Engineer: The target is the phenylalanine--tRNA ligase alpha subunit from Methanobrevibacter, possibly just one domain of it.

Target sequence: MDDETLDFVRRSSYRQNVLKALEDNVLMPKEIAERSDIKTNHVSKVLSELKSKDLIEVLDDSVRKGRLYRLTDKGEEIVNKL

Starting nanobody, numbered sequentially along the chain: QVQLQESGGGLVQPGGSLRLSCAASGSVSSINLMGWYRQTPGNQRELVATIYGETTIDYADSLKGRFTISRENAENTVYLQMNSLKPEDTAIYYCKYIDAARRGRLKSYWGQGTQVTVSS

Analyst: All structures and binding effects here are predictions, not measurements, and may be mistaken.

Engineer: The first mutant is Y52H, in the nanobody's CDR2. The tyrosine lies against target V26 and L59. What happens?

Analyst: Predicted binding is about the same, so the starting design remains the reference. The pose shifts, and histidine keeps target V26 while trading L59 for L68. A smaller aromatic ring seems able to cover this hydrophobic patch too.

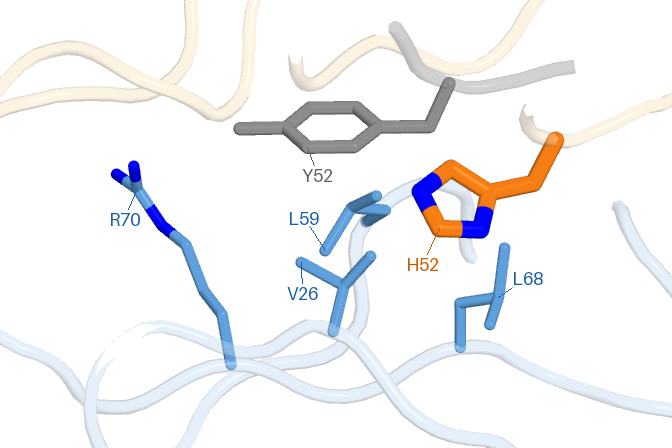
Y52H near target V26, L59, L68 and R70, with the old side chain gray, the new one orange and target residues blue. These views use one predicted model apiece and draw its polar contacts as dashes; the description keeps to bonds found in a majority of the models.

Engineer: What about T56Y, also in CDR2, where threonine touches target L68?

Analyst: Predicted affinity hardly moves, and the mutation is set aside. Tyrosine keeps target L68, reaches M28 and hydrogen-bonds to the G66 backbone. However, the nanobody's D58 loses target M28 and its Y37 loses target V63, which may offset the gains.

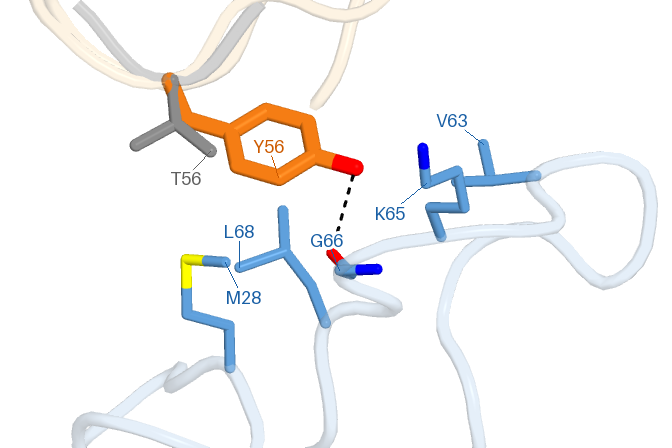
T56Y near target M28, V63, G66 and L68, with the old binder laid onto the new pose.

Engineer: In CDR3, I98 rests against target D60. How does I98N do?

Analyst: It is predicted to diminish binding, so I98 stays. Asparagine keeps the contact and adds a hydrogen bond to target D60. That bond may not repay the cost of taking a polar amide out of water.

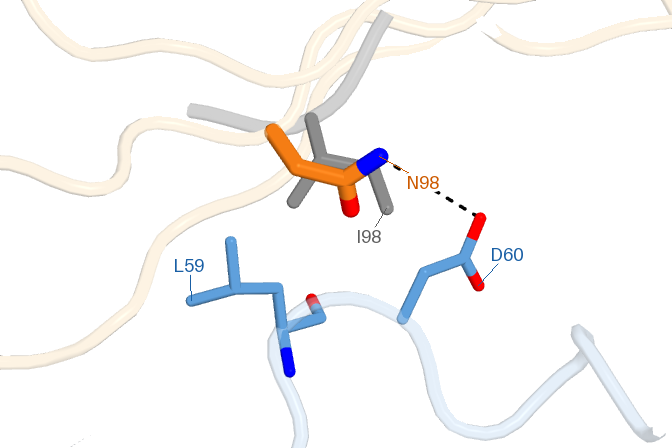
I98N beside target L59 and D60.

Engineer: And D58I? That CDR2 aspartate sits against target M28.

Analyst: Predicted affinity increases, and this mutant becomes the reference. Isoleucine touches target G66 and L68 as well as M28. A hydrophobic side chain probably suits this largely nonpolar surface better than a carboxylate, which prefers to stay hydrated.

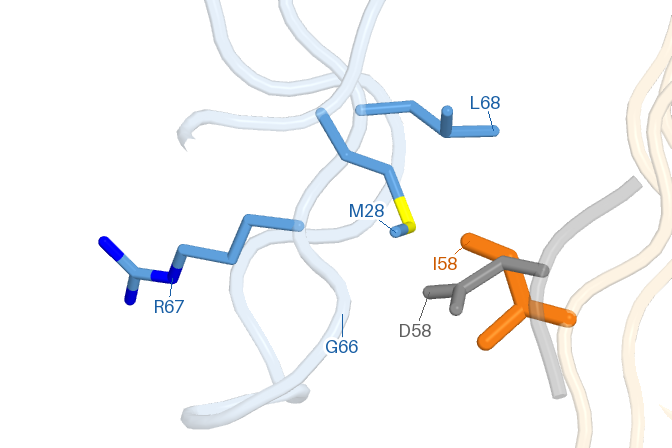
D58I with target M28, G66, R67 and L68.

Engineer: Suppose T56Y returns, now alongside I58. The threonine still touches target L68.

Analyst: This time the predicted effect is positive, and Y56 joins the reference. The ring contacts target M28, G66 and L68, again with a hydrogen bond to the G66 backbone. The nanobody's I58 gives up target M28 but picks up V63, so the two side chains appear to share out the surface. A mutation's value can depend on its neighbors.

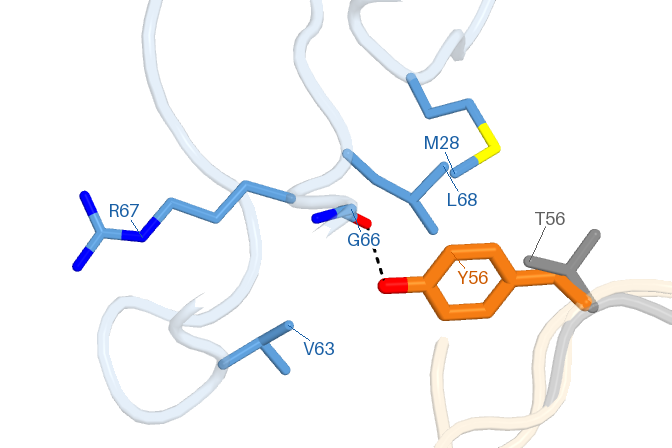
T56Y near target M28, V63, G66 and L68, with the old binder superposed on the new pose.

Engineer: T50 in CDR2 only grazes target D60 and V63. What does T50Y do?

Analyst: Predicted binding is weaker, and the reference keeps T50. Tyrosine settles against target V63, but the nanobody's L33, Y37 and Y56 lose contacts with target D60, S62 and G66, respectively. The ring may be crowding its neighbors.

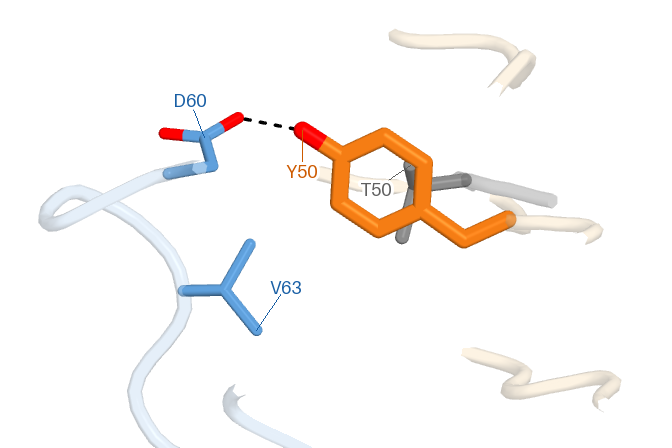
T50Y next to target D60 and V63.

Engineer: Y52 now lies against target V26 and L68. How does Y52T fare?

Analyst: Predicted affinity decreases sharply, so Y52 is retained. Threonine reaches only target L68 and leaves V26 behind. Since histidine kept that contact and was tolerated earlier, the position probably needs a ring's breadth.

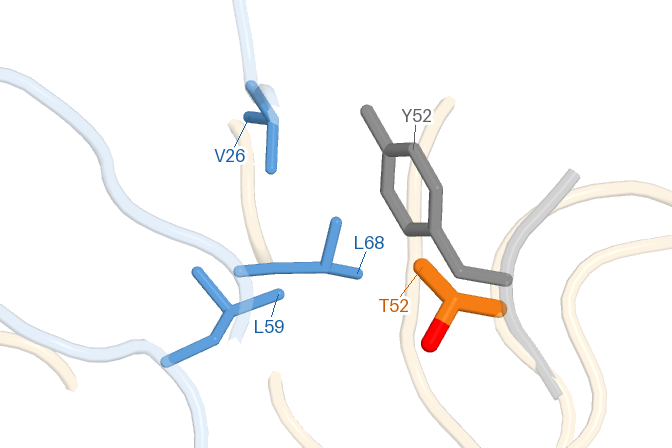
Y52T with target V26, L59 and L68.

Engineer: Take V28I and I31D together, both in CDR1. V28 has no lasting contact with the target, and I31 just brushes target V26.

Analyst: The pair is predicted to boost binding, and both enter the reference. I28 still makes no lasting contact, and D31 only skims target V26. The contacts don't explain the gain, and neither mutation can be credited alone.

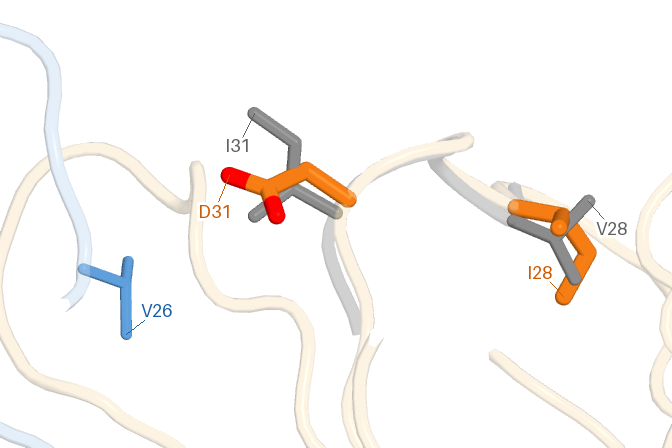
I31D and V28I, shown with target V26.

Engineer: What about Y56V? The tyrosine touches target M28 and L68 and hydrogen-bonds to the G66 backbone.

Analyst: The predicted effect is strongly negative, and Y56 stays. Valine holds only target L68, and the nanobody's I58 comes off target V63. Valine is probably too short to span the patch, and it has no hydroxyl for the hydrogen bond.

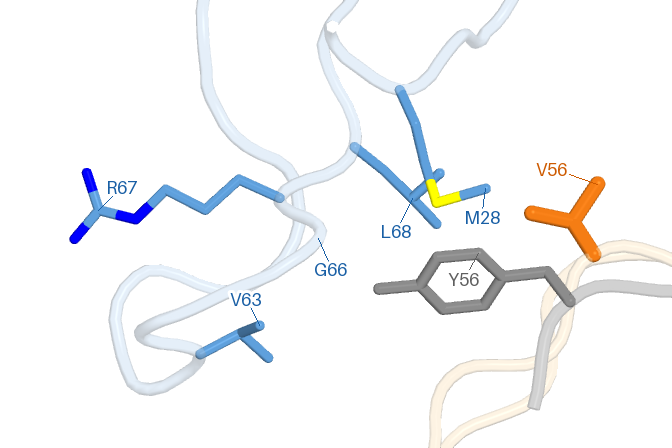
Y56V among target M28, V63, G66 and L68.

Engineer: Now combine Y56K with R102Y. Y56 has those same contacts, and the backbone of R102, in CDR3, hydrogen-bonds to target R70.

Analyst: Predicted binding is much weaker, so neither is kept. The pose shifts. Lysine retains target L68, forms a salt bridge with target E31 and bonds to the V26 backbone, but loses M28 and G66. Y102 hardly reaches target R70, and the nanobody's G104 loses its backbone bonds to target R70 and D73. The new polar contacts apparently fail to compensate, though either mutation could be responsible.

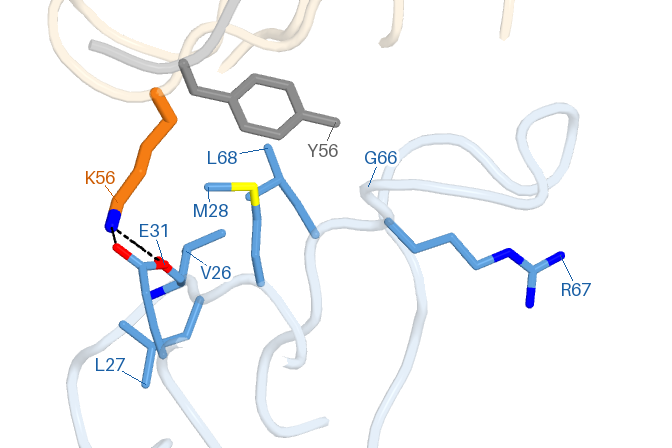
Y56K near target V26, M28, E31, G66 and L68.

Engineer: A100, in CDR3, makes a backbone hydrogen bond to target R70. What comes of A100G?

Analyst: It is predicted to diminish binding greatly, and alanine remains. Glycine loses that bond and only brushes target V26, L59 and R70. The nanobody's R105 also loses its salt bridges to target D54 and E57. Glycine's flexibility may unsettle the loop's shape.

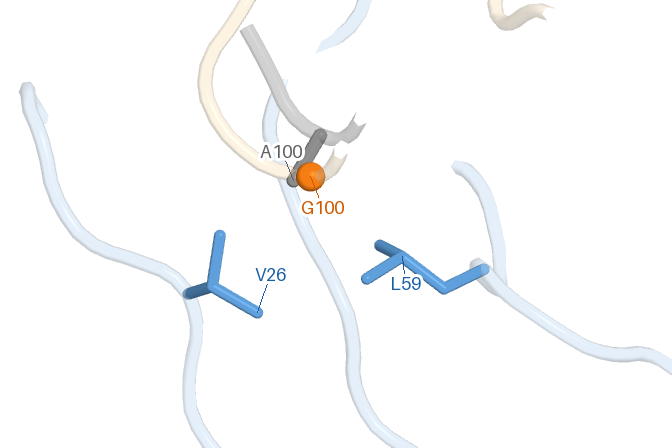
A100G beside target V26 and L59.

Engineer: Further along CDR3, L106 nestles against target E57, L59 and R70. And with L106F?

Analyst: Predicted affinity decreases steeply, so the reference is unchanged. Phenylalanine keeps those contacts and adds target V58. Yet the nanobody's G104 loses its backbone bonds to target R70 and D73, and its R105 parts from target D54. The larger ring probably pushes the loop out of position.

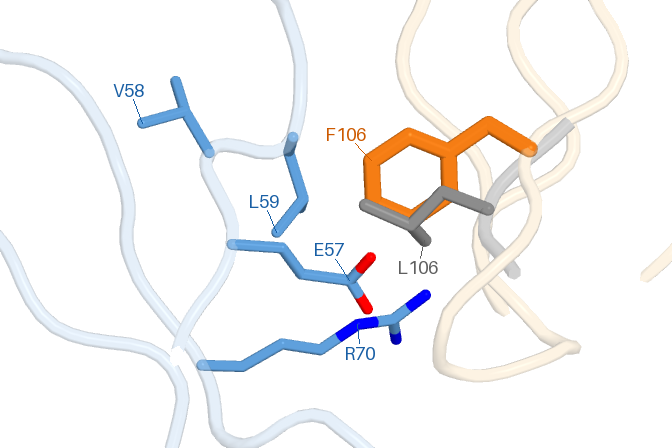
L106F with target E57, V58, L59 and R70.

Engineer: I58 currently touches target V63. Does swapping isomers with I58L matter?

Analyst: The predicted effect is negative, and isoleucine stays. Leucine touches target V63 and G66, while the nanobody's Y56 exchanges its bond to target G66 for bonds to target E31 and the V26 backbone. Both isomers are hydrophobic, so their branching probably affects how the nearby tyrosine sits.

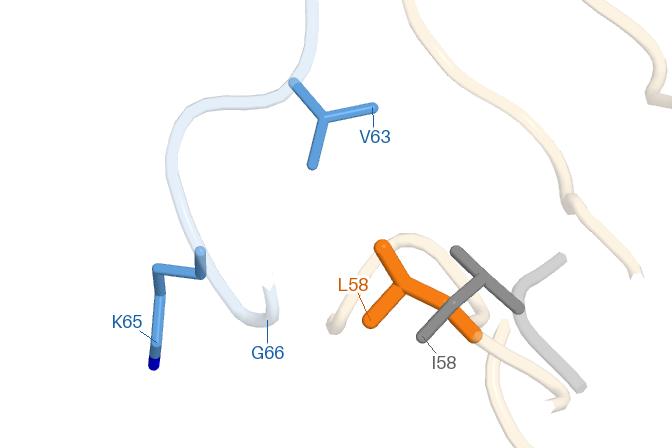
I58L near target V63, K65 and G66.

Engineer: Back at A100, with its backbone bond to target R70, what does A100L give?

Analyst: Much weaker predicted binding, and it is dropped. Leucine keeps the bond and adds contact with target L59. However, the nanobody's R102 loses its backbone bond to target R70, and its R105 loses target E57. Taken with glycine, this suggests that a methyl group is about the size the loop needs.

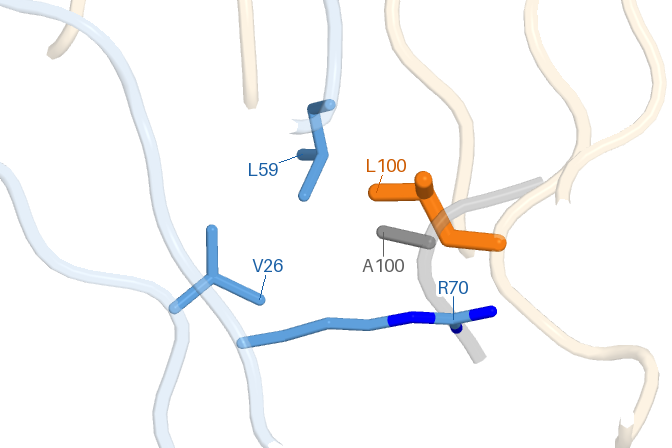
A100L alongside target V26, L59 and R70.

Engineer: How about Y56L, replacing the ring that touches target M28 and L68 and bonds to the G66 backbone?

Analyst: Predicted affinity decreases, though less than with valine, and Y56 is kept. The pose shifts, and leucine lies against target V26 and L68 without the M28 contact or the hydrogen bond. Its extra length may recover some packing, but hydrophobicity alone doesn't seem to replace tyrosine.

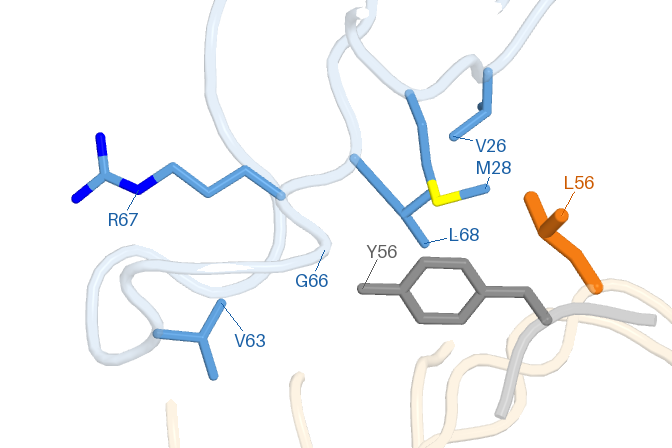
Y56L among target V26, M28, G66 and L68.

Engineer: K96, at the base of CDR3, forms a salt bridge with target D60. What about K96R?

Analyst: The predicted effect is roughly neutral, so the reference keeps lysine. Arginine preserves the salt bridge, although the nanobody's I98 loses touch with target D60. Either positive side chain appears to serve.

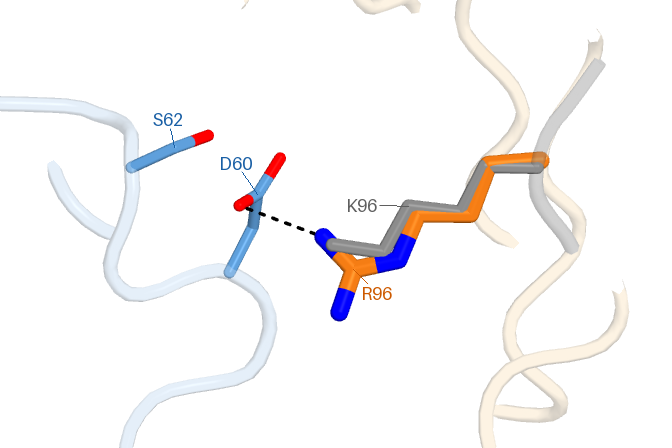
K96R with target D60 and S62.

Engineer: What happens with L106Y, where leucine meets target E57, L59 and R70?

Analyst: Predicted binding is far weaker, and L106 remains. Tyrosine finds no stable contact with the target. As with phenylalanine, the nanobody's G104 loses its backbone bonds and its R105 loses target D54. Aromatic rings appear to fit this site poorly.

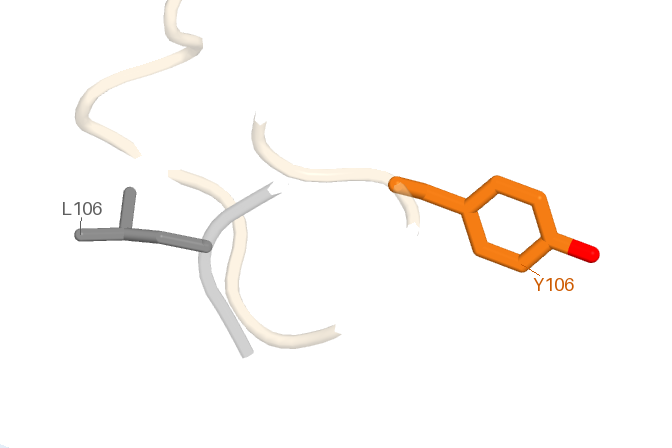
L106Y, with the old binder laid onto the new pose and no target residues drawn.

Engineer: Consider G104N with L106P. The glycine's backbone bonds to target R70 and D73, and the leucine touches target E57, L59 and R70.

Analyst: Together they are predicted to diminish binding substantially, and neither is carried forward. Proline keeps leucine's partners, but N104 bonds only to target R70, and the nanobody's R102 loses its own bond there. Both mutations restrict the backbone and may distort the loop, though their effects can't be separated.

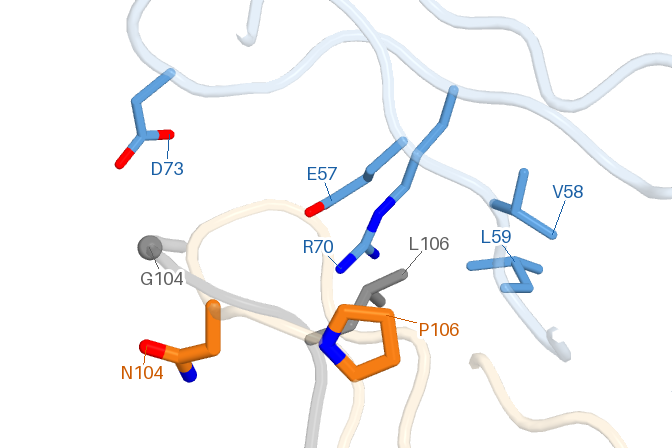
L106P and G104N near target E57, L59, R70 and D73.

Engineer: And L33I with T50I? L33, in CDR1, rests on target L59, while T50 only skims target D60 and V63.

Analyst: The predicted effect is markedly negative, so the reference stands. I33 touches target L59 and L68, and I50 meets target V63, but the nanobody's R105 loses its salt bridges to target D54 and E57. The added packing may come at the expense of CDR3's placement, with neither mutation singled out.

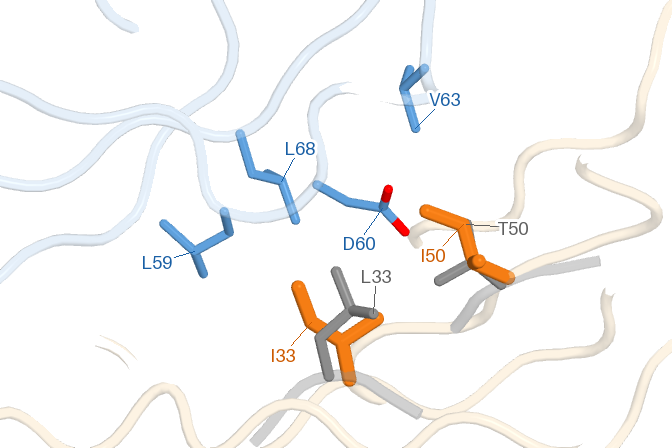
L33I and T50I with target L59, D60, V63 and L68.

Engineer: Which design comes out best overall?

Analyst: The one carrying V28I, I31D, T56Y and D58I. Its predicted binding is much stronger than the starting nanobody's, and its interface is modelled with confidence.

Final sequence: QVQLQESGGGLVQPGGSLRLSCAASGSISSDNLMGWYRQTPGNQRELVATIYGETYIIYADSLKGRFTISRENAENTVYLQMNSLKPEDTAIYYCKYIDAARRGRLKSYWGQGTQVTVSS

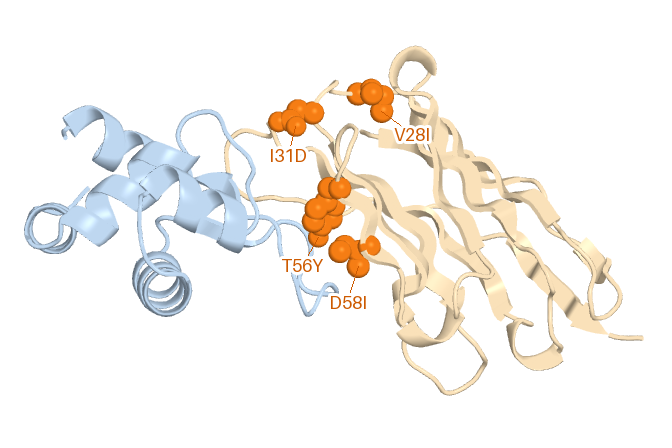
The whole final complex, with the target pale blue, the binder pale orange and side chains that differ from the start as orange spheres.

Engineer: So what does this target want from a binder?

Analyst: The predictions favor shaped hydrophobic coverage of target V26, M28, L59, V63 and L68. On the nanobody, that means L33, a ring at 52, isoleucine at 58 and, paired with it, tyrosine at 56 reaching the target's G66 backbone. I28 and D31 are favored as a pair, for unclear reasons.

Around target D60, they favor a hydrogen bond from framework Y37, a positive charge at nanobody position 96 and isoleucine at 98. CDR3 appears to need a precise shape. The backbones of A100, R102 and G104 bond to target R70, with G104 also reaching target D73. Its R105 pairs with target D54 and E57, and its L106 fits against target E57, L59 and R70.

The predictions argue against a short side chain at nanobody position 52, aliphatic replacements at 56, extra bulk at 50, resizing A100 and aromatic rings at 106. A new contact tends not to help when it costs the CDR3 backbone bonds or salt bridges.